Side-chain changes in a minibinder for the acetylase RimI

A tryptophan on one of the target's strands marks the site, touched by both a helix and the tail of the starting binder. The target is ribosomal protein S18 acetylase RimI from Eubacteriales, and the binder has 74 residues. Every structure and outcome here is computed, and none is measured in a laboratory.

Target sequence: MDKEQMIIRRAMQNDARQIAEIIVEDWKNAYRGIIDDDFLDSMSVEERYQRELQRYQIYKVAAVNEKIMGLTWNEIDDNDDSDCEIIALYVKYEERKSGIGRGLFLDSVEEFKSQGKKRMIIWCLKENYEARKFYEKMGGLEYKYGTHKWGDRDYDMVSYIYNLNEL

Starting binder: MIELIKEMLESGIPGKLREFARVFLSRMEELEREIREAEESGDEERAEELRRELEIAEEVFVEDVANGSRLKSY

Structure prediction before any mutation:
Amino acid sequence: MDKEQMIIRRAMQNDARQIAEIIVEDWKNAYRGIIDDDFLDSMSVEERYQRELQRYQIYKVAAVNEKIMGLTWNEIDDNDDSDCEIIALYVKYEERKSGIGRGLFLDSVEEFKSQGKKRMIIWCLKENYEARKFYEKMGGLEYKYGTHKWGDRDYDMVSYIYNLNEL
Amino acid sequence: MIELIKEMLESGIPGKLREFARVFLSRMEELEREIREAEESGDEERAEELRRELEIAEEVFVEDVANGSRLKSY
Repeated sequence: MDKEQMIIRRAMQNDARQIAEIIVEDWKNAYRGIIDDDFLDSMSVEERYQRELQRYQIYKVAAVNEKIMGLTWNEIDDNDDSDCEIIALYVKYEERKSGIGRGLFLDSVEEFKSQGKKRMIIWCLKENYEARKFYEKMGGLEYKYGTHKWGDRDYDMVSYIYNLNEL
Repeated sequence: MIELIKEMLESGIPGKLREFARVFLSRMEELEREIREAEESGDEERAEELRRELEIAEEVFVEDVANGSRLKSY
């Protein structure tokens, strides 16, 4: 393992291209065989980069020097079921077994706890068994089901709920 | 667009989009300020670049809000 220190920090403008690269590459790899191939093949790093240039500030990133290894998007939510959510959690595909995902997850939990939040929800594709294993390993309990449309197709979604005081 | 976003934040948009809306508000306000500065300095090339950037920011915001449940990922 590289001895260089990994830090988790707010994303900066110069991170936007690497953020876009991670998102697009994760989708094309992790969702292959789940989401329609035509949709995945239509995803462009350049198009995503232009969008992330406008919204990169929503993310925190896991960084080693200038290299972005993963990212999260946290939101506060005032609904009956939960008061916070990890909207997105991406790890650079080739780094998925290195503990970065756990590090980002725990950072989000600490941020939510510091804000007085108690119940966190996370949604993922029902057929994304690798993500589901990860969320269950992190202590999540399978909760609600739904659907989400990407392209012209609806996909089954599942959520995991966390009582933050029990983590 | 800025005034629309401000009204949305004041009237209570869905909680999971609140930080998202604040990020876009800040981005658009920054771009409008930079556009004014470029116009006042006579740097029309820069001003036009910034206007295109503002259009992109507005399009991204509208699309992301309209497709709120599409923002879920992982």

That tryptophan is Trp73. The binder's second and third helices also meet a polar stretch of target helix carrying Arg51, Gln54 and Arg55. Each variant is made from and compared with the working design, meaning the best so far.

1. Q: Hypothetically, would R70E make binding worse or better? A: Neither, by prediction. Binder Arg70, in the tail, rests against target His148, whereas glutamate forms a salt bridge with target Arg48. One contact may compensate for the other. The starting binder remains the working design.

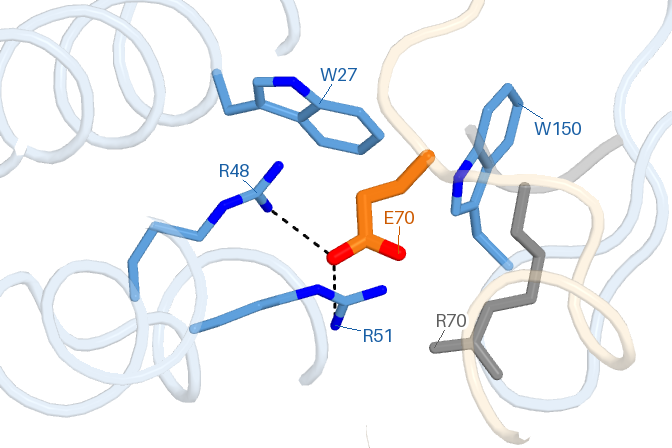
R70E, with the old binder laid onto the variant's pose, shows the old side chain in gray, the new one in orange, and target Trp27, Arg48, Arg51 and Trp150 in blue. In every panel, a dashed line is a polar contact in that particular model; the description keeps to bonds found in a majority of the models.

2. Q: True or false: I56Y+A57W+R70Q binds less tightly than the working design? A: True, predicted binding is weaker. Binder Ile56 and Ala57, on the third helix, originally touch target Gln54, and binder Arg70 touches target His148. The variant has no reliable pose, so crowding by the two new rings is only a guess. The changes are dropped.

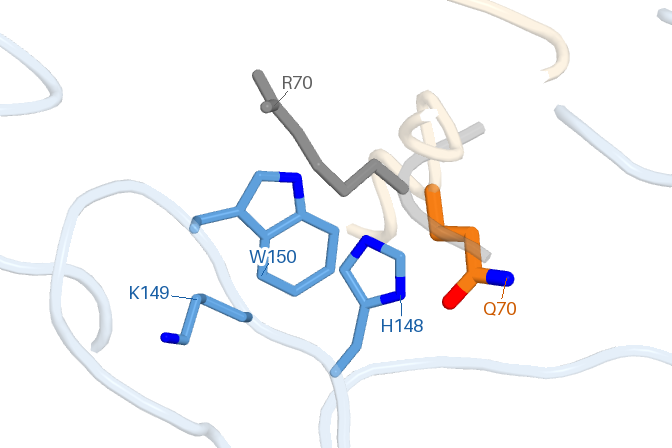
R70Q is shown near target His148, Lys149 and Trp150, with the variant laid onto the earlier pose.

3. Q: Does L71E+K72P weaken the interaction? A: No, the modelled interaction tightens, and both changes are kept. Binder Leu71 touches only target Trp73. Glutamate keeps that contact and adds salt bridges to target Arg48 and Arg55, a hydrogen bond to Tyr90, and packing against Ile87 and Ala88. Replacing binder Lys72 with proline trades target Trp123 for Trp27, Tyr31, Leu125 and Trp150, a largely aromatic cluster that plausibly suits a compact nonpolar ring. The two changes' contributions cannot be separated here.

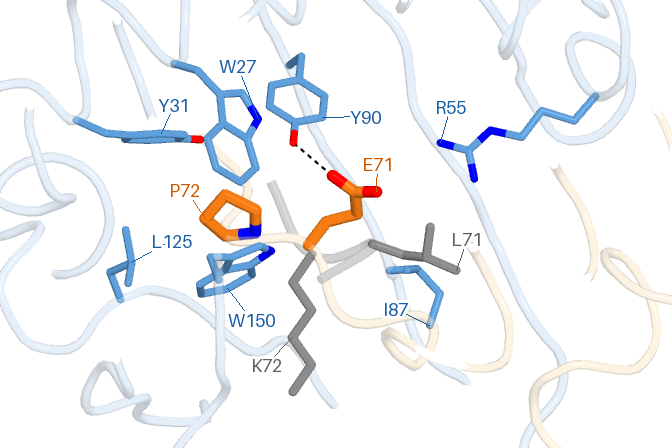
L71E+K72P is shown among target Trp27, Tyr31, Arg55, Tyr90 and Trp150, with the old binder laid onto the variant's pose.

4. Q: In summary, what does K16E+R18K+R70N do to binding? A: It reduces predicted binding and is set aside. On the binder's second helix, Glu16 puts a negative charge beside target Asp77, where lysine had packed, while position 18 stays peripheral. Binder Asn70 loses arginine's salt bridge to target Glu85 and its packing against Trp123 and Met157. Charge repulsion may contribute, but no change is isolated.

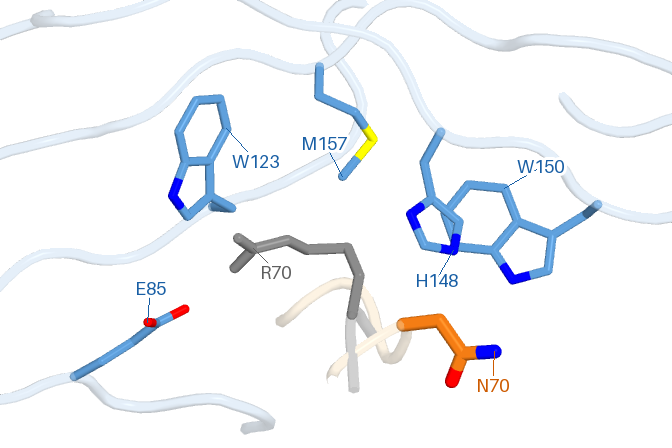
R70N is shown with target Glu85, Trp123, His148, Trp150 and Met157.

5. Q: Does E53Q leave affinity intact? A: No, predicted affinity rises greatly, and the change is kept. Binder Glu53, on the third helix, hydrogen-bonds to target Gln54, while glutamine bonds to both Gln50 and Gln54. An amide can donate as well as accept hydrogen bonds, which probably suits these partners. Elsewhere, binder Lys16 gains a salt bridge to target Glu85.

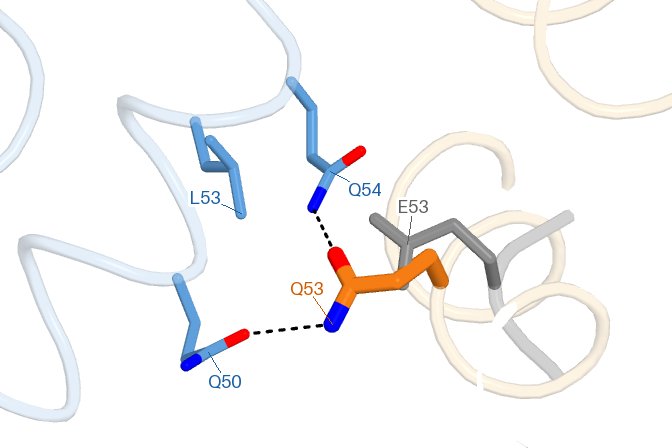
E53Q is shown with target Gln50, Leu53 and Gln54.

6. Q: Would E71D make binding worse or better? A: Worse, by prediction, so binder Glu71 stays. Aspartate still reaches target Arg48 and Tyr90, but loses the salt bridge to Arg55 and the packing against Trp73, Ile87 and Ala88. The charge is unchanged, so the missing methylene group appears to matter.

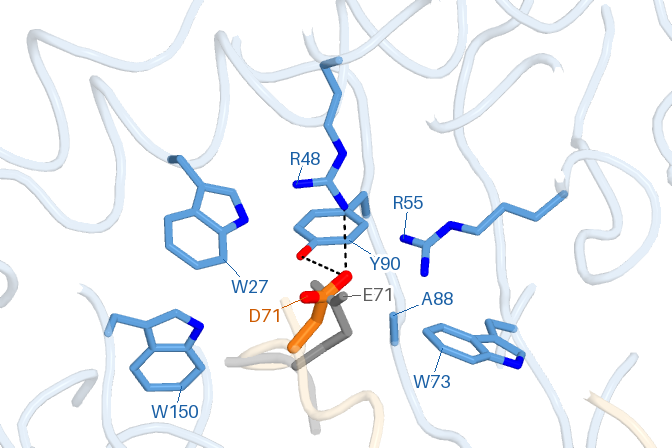
E71D is shown with target Arg48, Arg55, Trp73, Ala88 and Tyr90.

7. Q: True or false: S69L binds less tightly than the working design? A: False, it is predicted to bind more tightly and is carried forward. Both serine and leucine at this tail position lie against target Trp73, but leucine probably covers the ring with more nonpolar surface. Binder Gly15 and Ile56 also gain contacts with target Asp78 and Gln50, respectively.

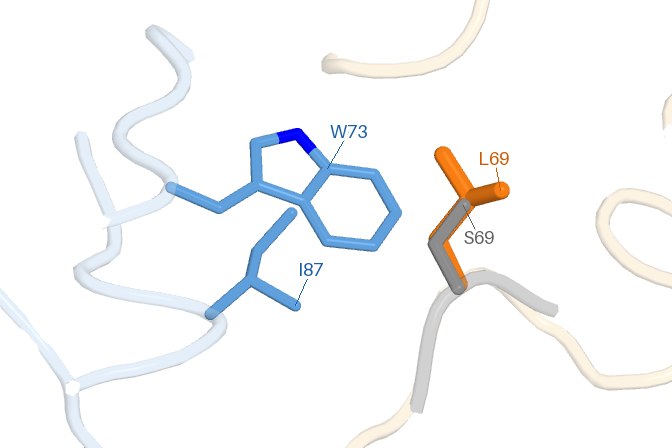
S69L is shown with target Trp73 and Ile87.

8. Q: Does K16A+R27Q+R70V weaken the interaction? A: Yes, the modelled interaction weakens, and none of the changes is kept. Binder Ala16 cannot form lysine's salt bridge to target Glu85, while binder Gln27 preserves arginine's contacts with target Gln54. Binder Val70 exchanges target Trp123 and Met157 for Trp150. Binder Gln53 also loses both hydrogen bonds, leaving several possible causes.

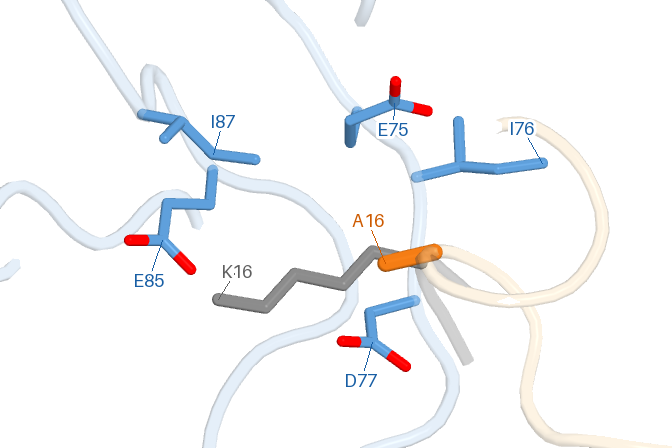
K16A is shown with target Glu75, Ile76, Asp77 and Glu85.

9. Q: What is the binding consequence of V60R? A: Predicted binding is reduced, so binder Val60 stays. Either side chain reaches from the third helix to target Arg51, but arginine brings positive charge to an already positive patch, which may be unfavorable. Binder Phe24 also loses contact with target Arg55.

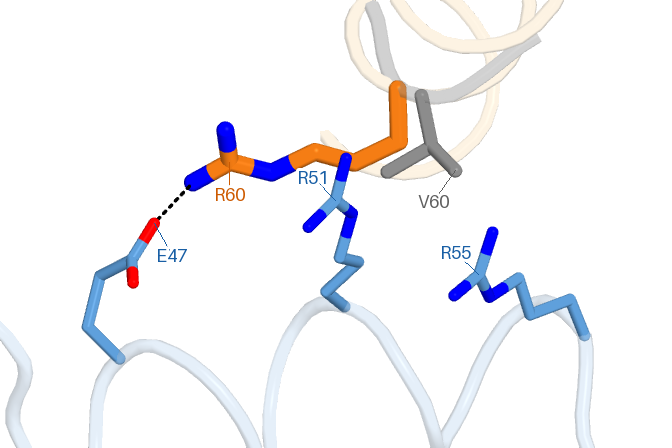
V60R is shown with target Glu47, Arg51 and Arg55.

10. Q: Does Q53I+E63D+R70V leave affinity intact? A: No, computed affinity drops, and the working design stands. Binder Ile53 gives up the hydrogen bonds to target Gln50 and Gln54, and the shorter binder Asp63 loses the salt bridge to target Arg51. Binder Val70 again trades target Trp123 and Met157 for Trp150. The lost polar contacts are plausible causes, though neither change is tested alone.

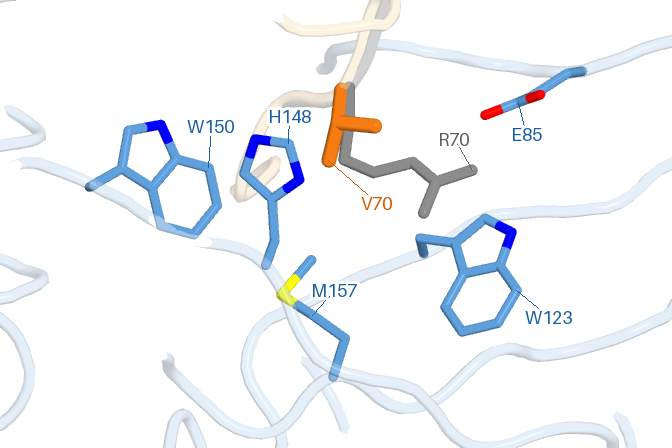
R70V is shown with target Glu85, Trp123, His148, Trp150 and Met157.

11. Q: Hypothetically, would R70M make binding worse or better? A: Neither, as modelled, and binder Arg70 stays. Methionine keeps the packing against target Trp123, His148 and Met157 and adds Trp150. This suggests that the position does not need a positive charge.

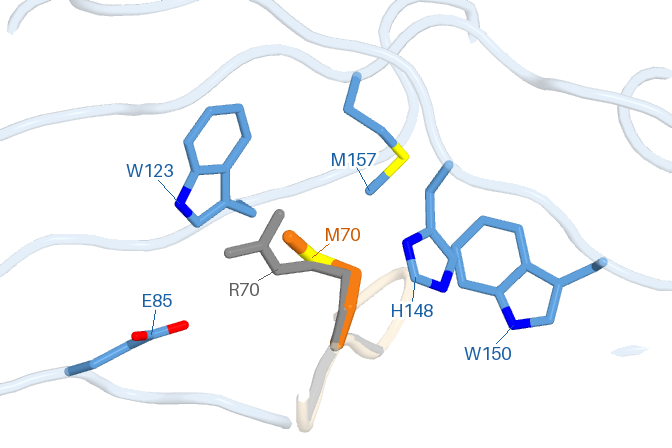
R70M is shown with target Trp123, His148, Trp150 and Met157.

12. Q: True or false: E71L binds less tightly than the working design? A: True, expected binding is weaker, so binder Glu71 is retained. Leucine still touches target Trp73 and Ala88, but loses the Arg55 salt bridge, the Tyr90 hydrogen bond and the Ile87 contact. Together with E71D, this suggests that the site wants both glutamate's charge and its reach.

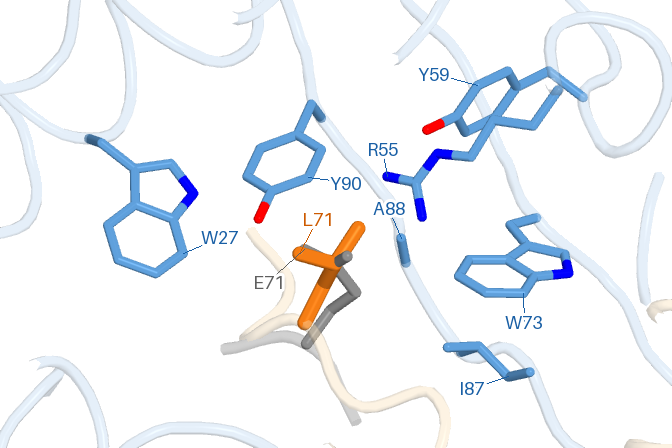
E71L is shown with target Arg55, Trp73, Ile87, Ala88 and Tyr90.

13. Q: Does E59Y+R70V weaken the interaction? A: No, the predicted interaction is essentially unaffected, and neither change is adopted. Binder Glu59, on the third helix, has no consistent partner, and tyrosine only grazes target Arg51. Binder Val70 keeps target His148 and swaps Trp123 and Met157 for Trp150. The earlier losses in variants containing R70V therefore probably owe more to the accompanying changes.

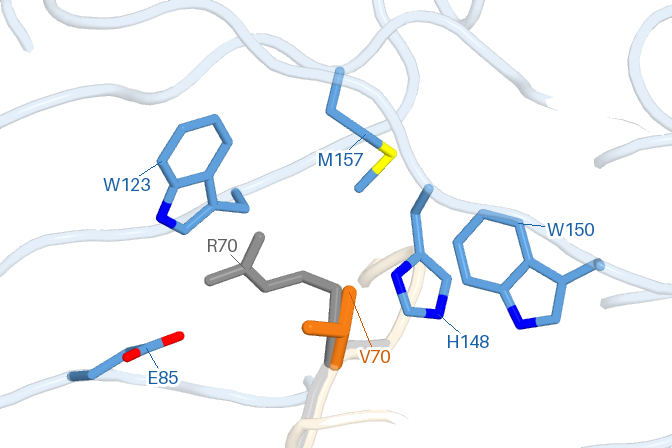
R70V is shown beside target Trp123, His148, Trp150 and Met157.

14. Q: In summary, what does S73A do to binding? A: Predicted binding is unaltered, so the working design stands. Binder Ser73, in the tail, touches target Ala88 and hydrogen-bonds to Tyr135 and the Leu89 backbone. Alanine keeps the packing and bonds through its own backbone to target Trp123 and Tyr135. The hydroxyl seems dispensable.

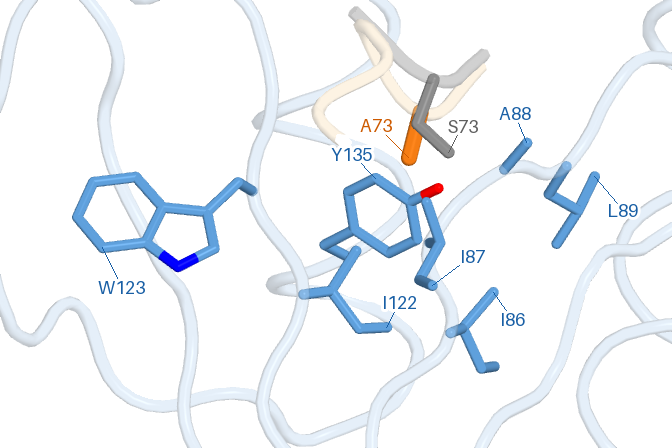
S73A is shown with target Ala88, Leu89, Trp123 and Tyr135.

15. Q: Does Q53F+S73E leave affinity intact? A: No, predicted affinity falls steeply, and the pair is dropped. Binder Phe53 replaces two hydrogen bonds with packing against target Leu53 and Gln54. Binder Glu73 leaves serine's place beside target Ala88, Leu89 and Tyr135 and only skims Lys149, Trp150 and Gly151. Binder Glu71 also loses some packing. A larger, charged residue may displace the tail, although either change could contribute to the loss.

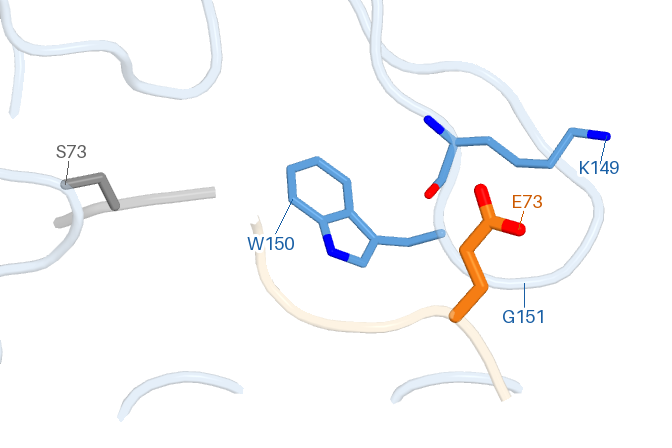
S73E is shown near target Lys149, Trp150 and Gly151, with the old binder laid onto the variant's pose.

16. Q: Would R70Y+P72M+Y74F make binding worse or better? A: Worse, by prediction, and the changes are set aside. Binder Tyr70 and Met72 keep their predecessors' packing partners. At the binder's tip, Phe74 retains only a backbone bond to target Leu89, losing tyrosine's packing against Leu89, Arg96, Ala131, Phe134 and Tyr135. Either the missing hydroxyl or the loss of proline's rigidity might unseat it, but this variant cannot assign a cause.

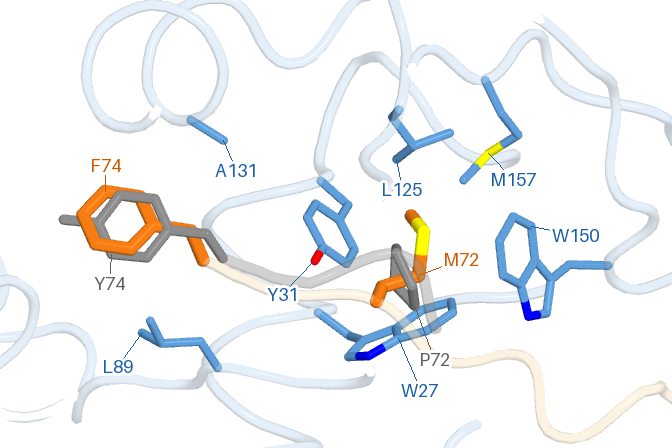
P72M+Y74F is shown with target Trp27, Tyr31, Leu89, Leu125, Ala131 and Trp150.

17. Q: True or false: G15A+F24M+S73A binds less tightly than the working design? A: False, it is predicted to bind more tightly, and all three changes are kept. On the second helix, binder Ala15 rests against target Asp77, replacing glycine's backbone bond to Asp78. Binder Met24 reaches target Gln54 as well as phenylalanine's partner, Arg55. Binder Ala73 keeps target Ala88 but loses serine's hydrogen bonds. Since S73A alone is neutral, the gain probably involves one or both helix changes.

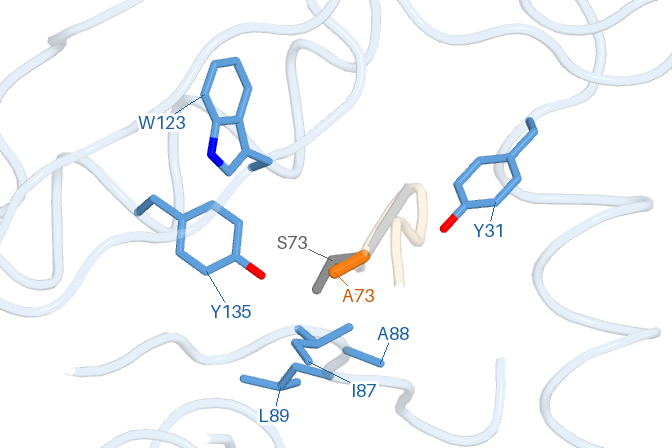
S73A is shown with target Tyr31, Ile87, Ala88, Leu89, Trp123 and Tyr135.

18. Q: Does Y74F weaken the interaction? A: No, the modelled interaction is essentially unaffected, and binder Tyr74 stays. Phenylalanine loses target Val91 and Arg96 but still lies against Leu89, Ala131, Phe134 and Tyr135. The ring seems to matter more than the hydroxyl, so Y74F alone is unlikely to explain variant 16.

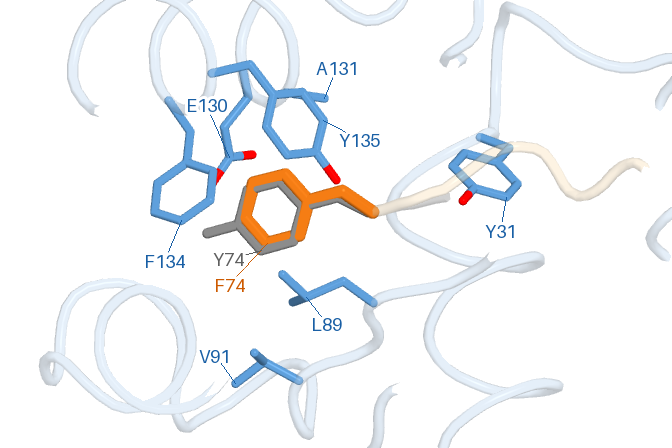
Y74F is shown with target Leu89, Val91, Ala131, Phe134 and Tyr135.

The best design overall is variant 17, which carries G15A+F24M+E53Q+S69L+L71E+K72P+S73A. Its interface is modelled with confidence, and it is predicted to bind far better than the starting binder.

Final binder: MIELIKEMLESGIPAKLREFARVMLSRMEELEREIREAEESGDEERAEELRRQLEIAEEVFVEDVANGLREPAY

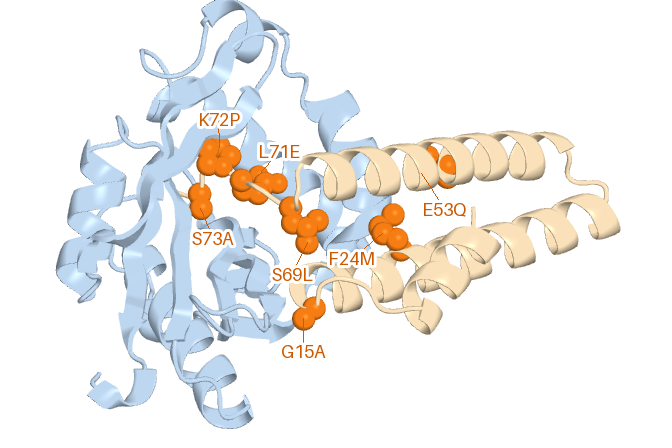
The whole final complex shows the target in pale blue, the binder in pale orange, and the side chains that differ from the start as orange spheres.

Against this target, the predictions favor a closely fitted binder tail. They prefer leucine at position 69 against target Trp73, and glutamate at 71 reaching target Arg55 and Tyr90. Proline at 72 sits in the target's aromatic cluster, though it is never tested alone. Position 73 accepts a small residue, alanine or serine, and 74 accepts either tyrosine or phenylalanine beside target Phe134 and Tyr135. Position 70 tolerates several chemistries.

On the binder's helices, the predictions most clearly favor glutamine at 53, bonding to target Gln50 and Gln54. The best design also places binder Lys16 by target Asp77 and Glu85, pairs binder Glu63 and Asp64 with target Arg51 and Arg55, and packs with nonpolar side chains at 15, 24 and 60.

The predictions argue against arginine at binder position 60 and against a shorter or nonpolar residue at 71. With less certainty, because these changes come in groups, they also disfavor removing the positive charge at 16, nonpolar residues at 53, bulky rings at 56 and 57, a shorter acid at 63, replacing the proline at 72, and glutamate at 73.